The surface this antibody covers on its target, a plant autophagy-related protein, is a stretch of β-strand flanked by helices, with nonpolar side chains lying among charged ones. The binder is an Fv, a pair of heavy and light variable domains. All structures and binding effects described here, however plausible, are computed rather than measured.

Target sequence: MGKATAKRFKEEFTLEQRVQESRDMIAKHPDRVPVVAERYKKSDLPDLDKKKFLVPRDMPVGQFIRTLSGRLGVDPGKAMFVFVGNTLPQISSTIESVYNSYKEEDGFLYMCYGTENTFGSL

Starting design: VH: EVQLVESGGGLVQPGGSLRLSCAASGFTLTSYHTHWVRQAPGKGLEWVARIVSNTGETRYADSVKGRFTISADTSKNTAYLQMNSLRAEDTAVYYCAKTIGLIFDDGFDVWGQGTLVTVSS VL: DIQMTQSPSSLSASVGDRVTITCRASQDIDVNFQRNLAWYQQKPGKAPKLLIYWADTLESGVPSRFSGSGSGTDFTLTISSLQPEDFATYYCQQQAYHPYTFGQGTKVEIK

Here is the predicted structure of the unmutated complex.
């Protein structure tokens, strides 16, 4: 791999593998939901080392974003955004609410992260 | 029955090579990650290498990088550890193990019985 | 690499005793909202056996006298009432960052 970008989650795992894993994780940990957070491909932010999360259902989206921002080393004065299904979820919404509305058929919630400059130029 | 069986251990001279096998039965390698863990006589456990069989992605401990290669043959449901440029400090029992699931990092729930590698002149 | 330090290195105990083993990581291993810590039991001449993963999730078939706790850098394995089959060496392992390092082990012996 050298300096190459990591593979996308859906390229790493088949649909059957993703469905089985999300089912097993939800059954074993009913207070959590499986989330994948990946960099928007045009963003200059780094890729996450670990992009797969089992997130508490009651966690606010704003707290999740702050956790990602801290892990990525984003300056506190810079805004980081996540998109779900081409929308910006409200920061006060719970991860559970977003999961129930936007989870994909494989049982994962997919989020795409970037800075305001990246999304503003779309 | 879910089972891992190592083979290929033995006595080898320093600088020599050896290939270990880890045969899986009762599950497919592409459903889990495969790891190699070694234990020198009277010592603790040392993680060695991992492969994700469905993508071919590998990771290695620094102590073995460039000398050991982990691989998998999904048609034979078997993982391998090719060990080159062997040193005395590579003497250990080598275990293969699998993860509980495929996607999230978790524990190693199935281990083989281990195969002994002795590096001695 | 993350160093995992277990305490004590060995202990002597009697059947029925409550046993506590600690594991300290050299840095925070609570990443991605997971406590990335597993515990293994190993008897002489045998492969390790998984007891606990994600700090406190008991593996299927493991007796309920085993429990795990802790977060961040400090983790604990507890055996509430030691049984004859529990005399073994115990290892912690982190899976937050490669390489997935083990603690040095804690040997639990008959008093």
């Amino acid at each position: 791999m050298g300096k190459a970008t990591a593979k996308r989650f859906k390229e790493e795992f088949t649909l059957e593998q993703r469905v089985q894993e999300s089912r097993d994780m939800i059954a074993k940990h009913p207070d959590r939901v499986p989330v994948v957070a990946e960099r928007y491909k045009k963003s200059d932010l780094p890729d996450l080392d670990k992009k797969k999360f089992l997130v508490p259902r009651d966690m606010p989206v704003g707290q999740f974003i702050r956790t990602l921002s801290g892990r990525l080393g984003v300056d506190p004065g810079k805004a980081m955004f996540v998109f779900v299904g081409n929308t910006l979820p409200q920061i006060s919404s719970t991860i559970e609410s977003v999961y129930n509305s936007y989870k994909e058929e494989d049982g994962f919630l997919y989020m795409c992260y970037g800075t305001e400059n990246t999304f503003g130029s779309l | 029955e879910v089972q891992l069986v190592e083979s290929g251990g033995g006595l080898v001279q320093p600088g020599g090579s050896l290939r270990l096998s880890c045969a899986a039965s009762g599950f497919t390698l592409t459903s889990y990650h495969t790891h190699w863990v070694r234990q020198a006589p009277g010592k603790g456990l040392e993680w060695v290498a991992r492969i994700v069989s469905n993508t071919g992605e590998t990771r290695y401990a620094d102590s073995v990088k460039g000398r050991f290669t982990i691989s998998a043959d999904t048609s034979k449901n078997t993982a391998y550890l090719q060990m080159n440029s062997l040193r005395a400090e590579d003497t250990a029992v080598y275990y293969c193990a699998k993860t509980i699931g495929l996607i999230f990092d978790d524990g190693f729930d199935v281990w083989g019985q281990g195969t002994l590698v002795t590096v001695s002149s | 690499d993350i160093q995992m330090t277990q305490s004590p290195s060995s202990l002597s105990a009697s059947v029925g005793d409550r046993v506590t083993i600690t594991c300290r990581a050299s840095q925070d291993i609570d990443v991605n909202f997971q406590r990335n810590l597993a515990w293994y039991q190993q008897k002489p001449g045998k492969a390790p056996k998984l007891l606990i993963y994600w700090a406190d999730t008991l593996e299927s078939g493991v007796p309920s006298r085993f429990s795990g706790s802790g977060s961040g850098t400090d983790f604990t394995l507890t055996i509430s009432s030691l049984q004859p089959e529990d005399f073994a060496t115990y290892y912690c392992q982190q899976q937050a960052y490669h390489p997935y390092t083990f603690g040095q082990g804690t040997k639990v012996e008959i008093k």

Binder residues carry the prefix H: or L: for their chain, and target residues carry none. Numbering runs sequentially along each chain and follows no antibody scheme. Each mutant is built on the template, the best design so far.

The first mutant is H:Gly101→Thr + L:Asn32→Leu. H:Gly101, in CDR-H3, only grazes Glu21. L:Asn32, in CDR-L1, rests against Lys50 and Phe53 and hydrogen-bonds to Arg71 and the backbone of Lys50 and Lys52. The binder bearing both mutations is predicted to engage the target less tightly than the template does. The threonine bonds to Glu21 and meets Met25, but H:Phe104 loses its hold on Glu21. The leucine touches Phe53, Leu68 and Arg71 without the asparagine's hydrogen bonds. Either loss could be responsible.

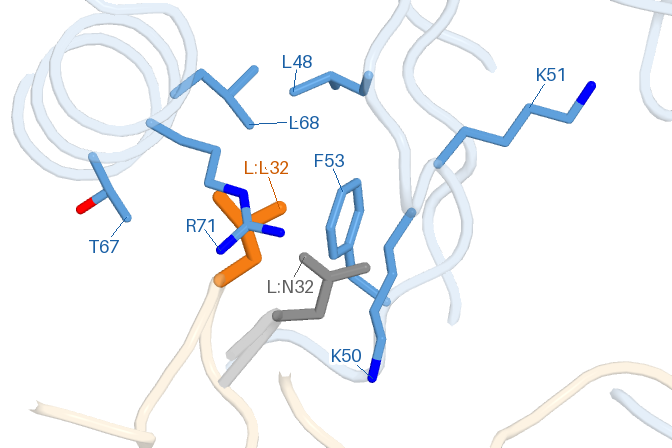
L:Asn32→Leu near Lys50, Phe53, Leu68 and Arg71, with the old side chain gray, the new one orange and target residues blue. Each close-up shows one of several predicted models, with close polar atoms joined by dashes; the text counts only contacts that most of the models share.

H:Glu57→Asp + H:Thr58→Ile alters CDR-H2, where H:Glu57 sits near the likewise negative Glu12 and H:Thr58 makes no lasting contact. Predicted affinity after these mutations stands above that of the template, and both are carried forward. Neither new residue holds the target. The shorter acid may ease repulsion from Glu12, though its effect cannot be separated from the isoleucine's.

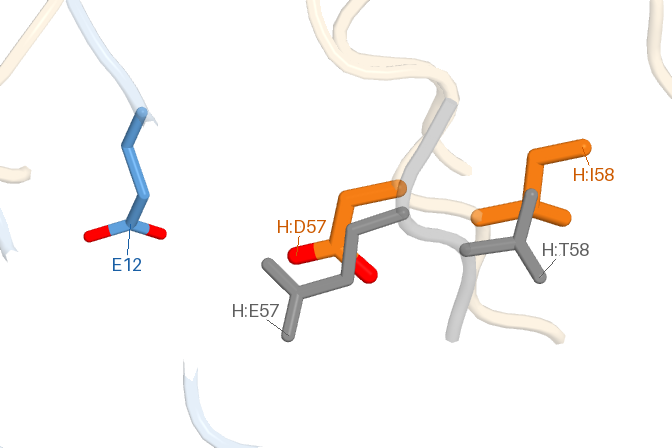
H:Glu57→Asp + H:Thr58→Ile, shown with Glu12.

In H:Val52→Leu + H:Ser53→Thr + H:Asp106→Ser, the two CDR-H2 residues start without a steady partner, while H:Asp106 in CDR-H3 lies close to another acid, Glu21. This variant is predicted to be affinity-enhancing and becomes the template. None of the new side chains settles on the target. L:Tyr97 now leans on Lys50, which loses its salt bridge to H:Asp105 and its hydrogen bond to L:Gln95. Relief of charge repulsion is again plausible, but no mutation is tested alone.

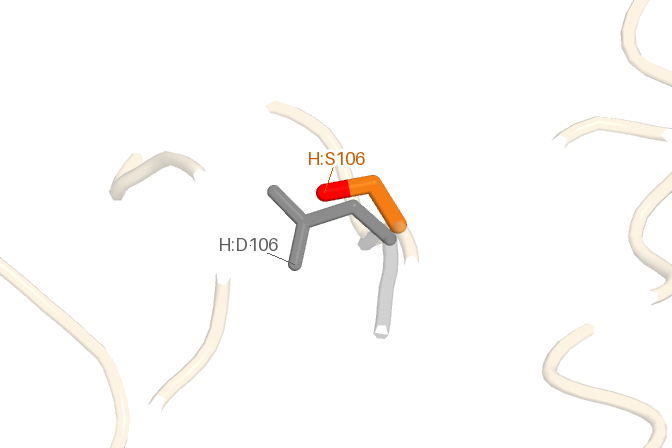
H:Asp106→Ser, with no target residue near enough to draw.

H:Leu102→Asp replaces a CDR-H3 residue that lies against Phe13 and Gln17 and bonds to Glu21 through its backbone. Against the target, this variant is computed to perform far worse than the template. The backbone bond survives, but the packing disappears, and L:Asn32 loses its bonds to the Lys50 and Lys52 backbone. The likely penalty is twofold: a nonpolar contact is removed, and a negative charge arrives beside Glu21.

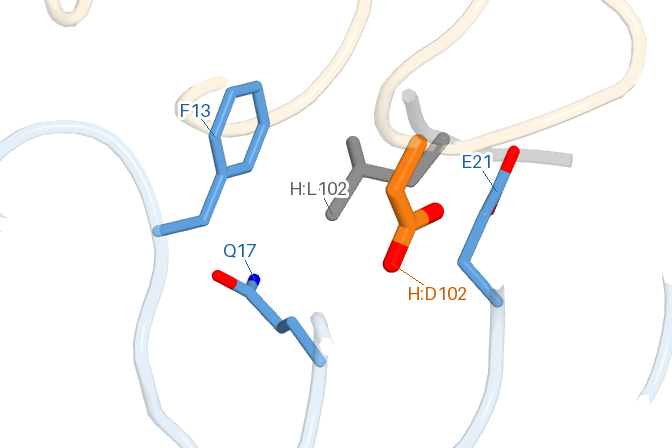
H:Leu102→Asp among Phe13, Gln17 and Glu21.

H:Ser31→Asn changes a CDR-H1 residue with no stable contact. The binder bearing it is expected to engage the target about as tightly as the template does, and the serine stays. The asparagine does form a hydrogen bond to Gln17. Such bonds often gain little at a protein's surface, probably because both partners give up bonds to water.

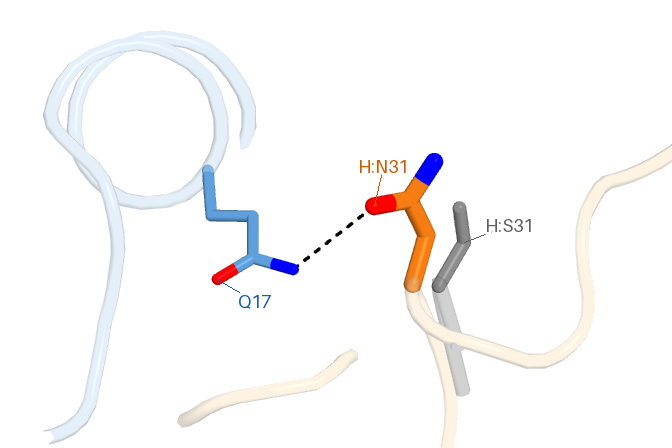
H:Ser31→Asn beside Gln17.

L:Gln34→Ile falls in CDR-L1, where the glutamine just brushes Leu54. Modelled affinity after this mutation stands above that of the template, so the isoleucine is kept. It packs against Leu54, and nearby L:Asn32 gains a backbone-to-backbone hydrogen bond with that same strand residue, although H:Ile103 stops packing against Lys52. A branched nonpolar side chain suits a leucine neighbour and may help seat the loop along the strand.

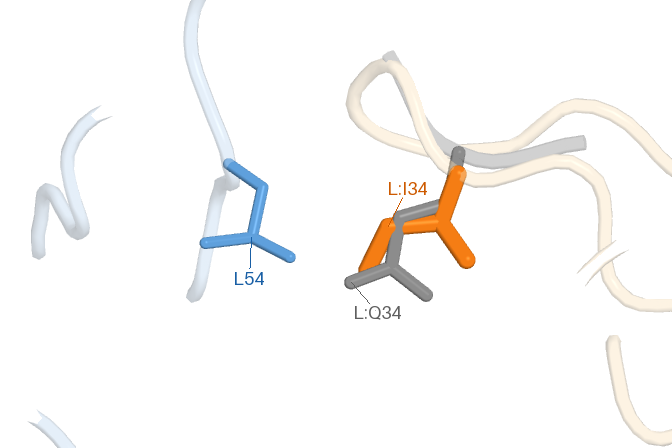
L:Gln34→Ile beside Leu54.

Next comes H:Leu102→Gly + H:Ile103→Val + L:Tyr53→Leu. H:Leu102 covers Phe13 and Gln17, H:Ile103 nestles among Phe9, Phe13, Arg18, Glu21 and Phe108, and the framework residue L:Tyr53 skims Lys28 and His29. The variant is predicted to be affinity-lowering and is set aside. Both CDR-H3 positions keep their backbone bonds, but glycine packs against nothing, and valine meets Gln17 while losing Arg18 and Phe108. L:Leu53 has no steady contact. Reduced nonpolar bulk in CDR-H3 is a reasonable explanation, though the mutations are not separated.

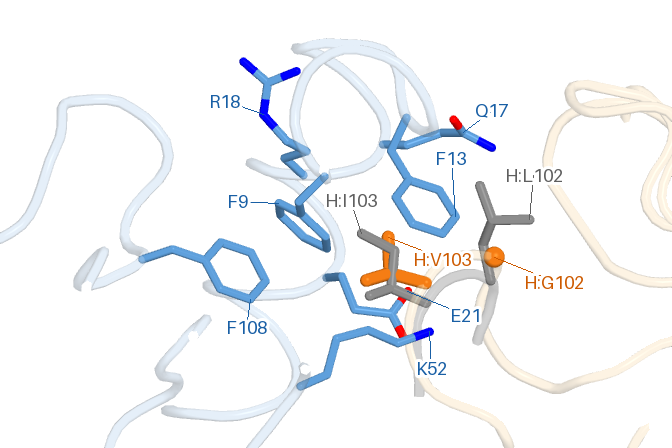
H:Leu102→Gly + H:Ile103→Val with Phe9, Phe13, Gln17, Glu21 and Phe108.

H:Asn54→Ala trims a CDR-H2 side chain in glancing contact with Glu12, Phe13 and Gln17. Against the target, this variant is predicted to perform on par with the template, which is retained. Alanine only brushes Gln17, suggesting that the amide contributes little here.

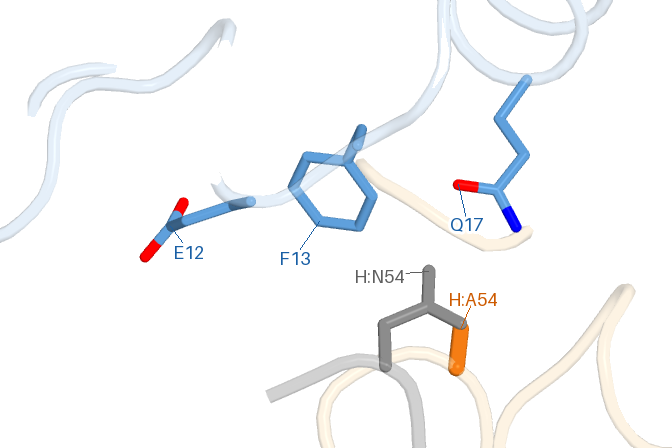
H:Asn54→Ala near Glu12, Phe13 and Gln17.

H:Ile103→Leu + H:Phe104→Asp + L:Ile34→Leu involves both chains. H:Ile103 sits in its phenylalanine cluster, H:Phe104 contacts Glu21, Met25, Pro34, Lys52, Phe53 and Phe108, and L:Ile34 rests on Leu54. The binder bearing these mutations is predicted to engage the target far less tightly than the template does. L:Leu34 still reaches Leu54, and H:Leu103 still meets Phe9 and Phe13, but the backbone bonds from the two heavy-chain positions to Glu21 and Lys52 are gone. H:Asp104 pairs with Lys50 instead of filling the ring's pocket. That salt bridge appears a poor substitute for the lost packing and bonds.

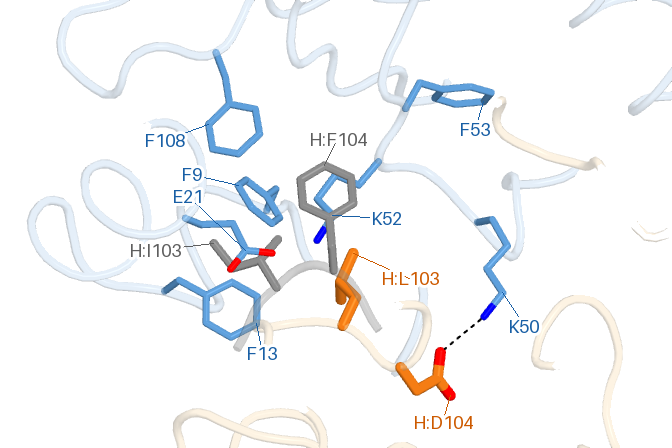
H:Ile103→Leu + H:Phe104→Asp with Phe9, Phe13, Glu21, Lys50 and Lys52.

L:Phe33→Leu + L:Tyr53→Gln exchanges two aromatic residues. L:Phe33, in CDR-L1, lies against Phe53, Val55, Pro56, Met59, Phe64 and Thr67, whereas L:Tyr53 hardly reaches Lys28 and His29. Computed affinity after the pair stands about level with that of the template, and neither is adopted. The glutamine has no steady partner. The leucine loses Phe53 and Pro56 but keeps the other packing and the backbone bond to Arg32. A smaller nonpolar residue may suffice here, although a restored salt bridge from H:Asp105 to Lys50 could mask a cost.

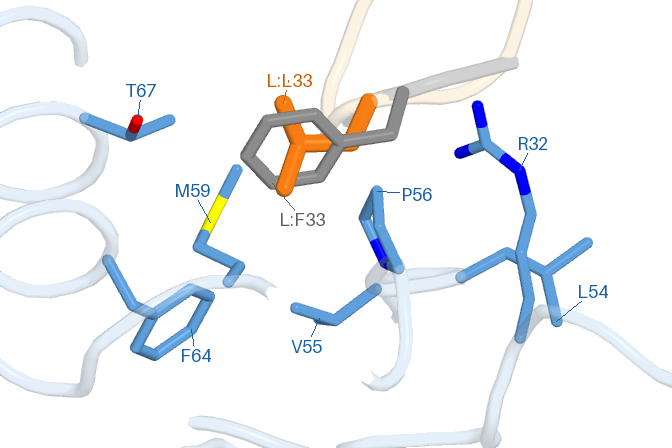
L:Phe33→Leu among Arg32, Val55, Pro56, Met59, Phe64 and Thr67.

In H:Thr30→Ser + H:Ser106→Asp + L:Ile34→Ser, the original CDR-H1 threonine grazes Gln17, H:Ser106 has no lasting contact, and L:Ile34 covers Leu54. This variant is predicted to be strongly affinity-lowering. Neither new serine holds the target, and L:Asn32 loses part of its grip on Lys50 and Lys52. The restored H:Asp106 now forms a salt bridge with Lys50, so repulsion cannot simply be assumed. Losing the Leu54 contact is a likely contributor, given the isoleucine's earlier benefit on its own.

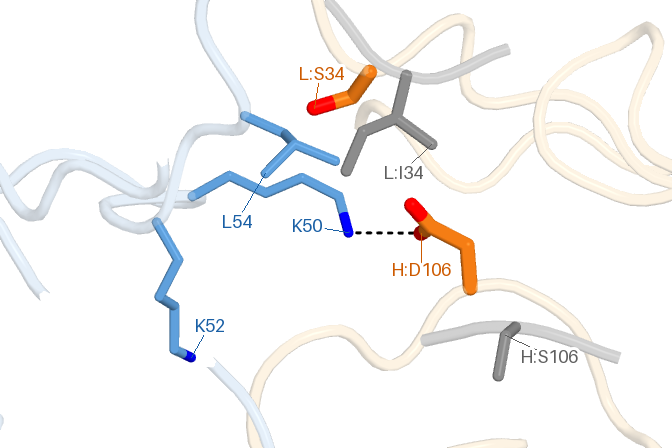
L:Ile34→Ser + H:Ser106→Asp with Lys50, Lys52 and Leu54.

H:Phe104→Val changes only the ring that spans from helix residues Glu21 and Met25 to Pro34, Lys52, Phe53 and Phe108. Against the target, this variant is modelled as performing far worse than the template. Valine retains only Glu21 and Met25, and H:Leu102 loses its backbone bond to Glu21. Nonpolar character alone seems insufficient: the side chain probably must be large enough to reach the strands.

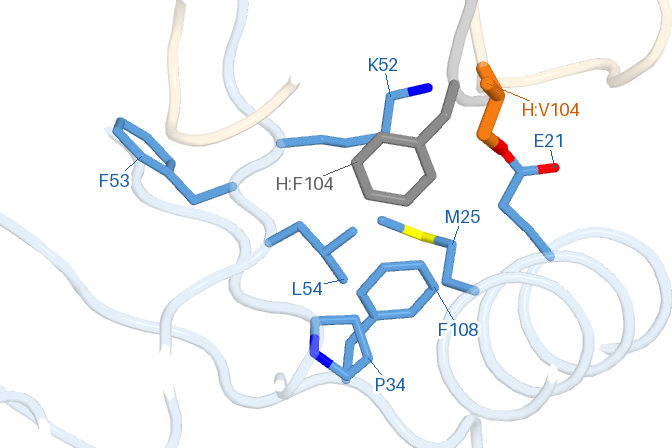
H:Phe104→Val among Glu21, Met25, Pro34, Lys52, Phe53 and Phe108.

H:Ile103→Gln + L:Val31→Trp + L:Asn32→Tyr replaces the isoleucine beside Phe9, Phe13 and Phe108, a CDR-L1 valine touching Lys50, and the asparagine bonded to Arg71 and the target backbone. The binder bearing them is predicted to engage the target far less tightly than the template does. No reliable bound arrangement emerges, so contacts cannot explain the result. A polar group among phenylalanines and crowding by two large rings are only possibilities.

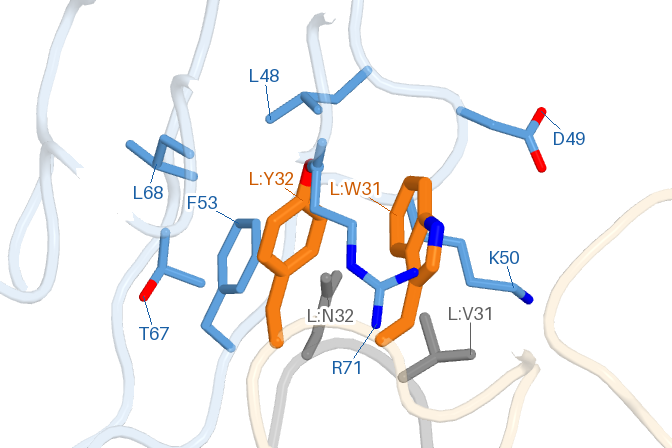
L:Val31→Trp + L:Asn32→Tyr shown with Lys50, Phe53, Leu68 and Arg71.

H:His33→Gln + H:Thr53→Pro + L:Asn36→Tyr changes residues in CDR-H1, CDR-H2 and CDR-L1, none in steady contact with the target. Predicted affinity afterwards stands roughly level with that of the template, which remains in place. The tyrosine settles against Lys50 and H:Asp105 regains its salt bridge there, while L:Tyr97 lets go. These exchanges around one lysine may simply cancel.

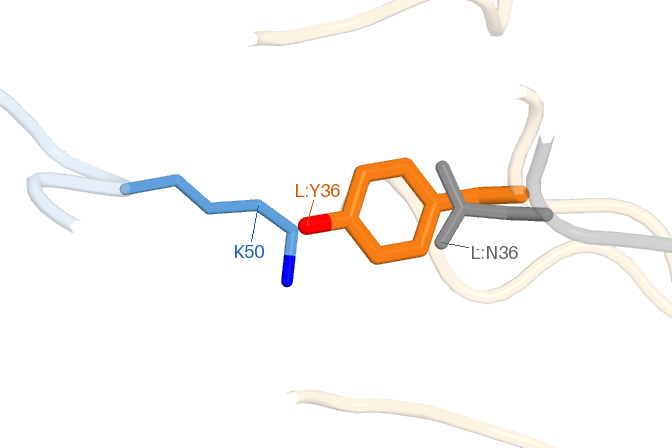
L:Asn36→Tyr beside Lys50.

The best design overall carries H:Val52→Leu + H:Ser53→Thr + H:Glu57→Asp + H:Thr58→Ile + H:Asp106→Ser + L:Gln34→Ile. It is predicted to bind far better than the starting design, and its interface is modelled with confidence.

Final design: VH: EVQLVESGGGLVQPGGSLRLSCAASGFTLTSYHTHWVRQAPGKGLEWVARILTNTGDIRYADSVKGRFTISADTSKNTAYLQMNSLRAEDTAVYYCAKTIGLIFDSGFDVWGQGTLVTVSS VL: DIQMTQSPSSLSASVGDRVTITCRASQDIDVNFIRNLAWYQQKPGKAPKLLIYWADTLESGVPSRFSGSGSGTDFTLTISSLQPEDFATYYCQQQAYHPYTFGQGTKVEIK

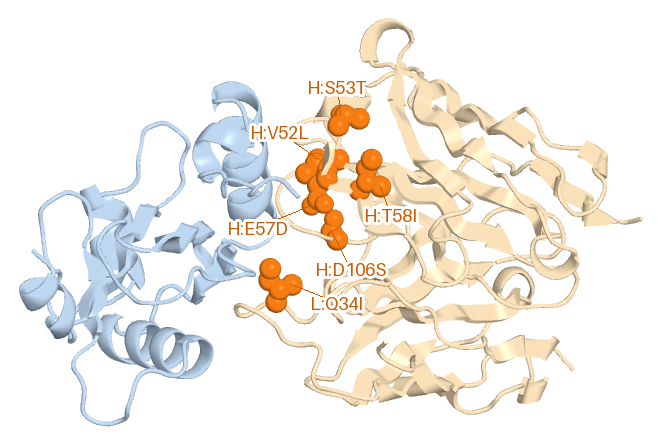
The whole final complex, with the target pale blue, the binder pale orange and side chains that differ from the start as orange spheres.

For this target, the predictions favor an interface carried by CDR-H3 and CDR-L1. In CDR-H3, they call for a large aromatic residue like H:Phe104 between helix and strands and a nonpolar one like H:Leu102 against Phe13, both supported by single mutations. H:Ile103 appears to suit the phenylalanine cluster while its backbone bonds to Glu21 and Lys52, though it is only ever changed alongside other residues.

In CDR-L1, the predictions favor nonpolar L:Ile34 against Leu54. Less directly, they support a small hydrogen-bonding residue like L:Asn32 along the strand and a nonpolar one like L:Phe33, for which leucine seems an acceptable stand-in. They argue against shrinking the CDR-H3 anchors or making them acidic, and probably against leaving acids near Glu12 or Glu21. An added hydrogen bond to Gln17 or salt bridge to Lys50 brings no dependable predicted gain, and neither appears worth the loss of nonpolar packing.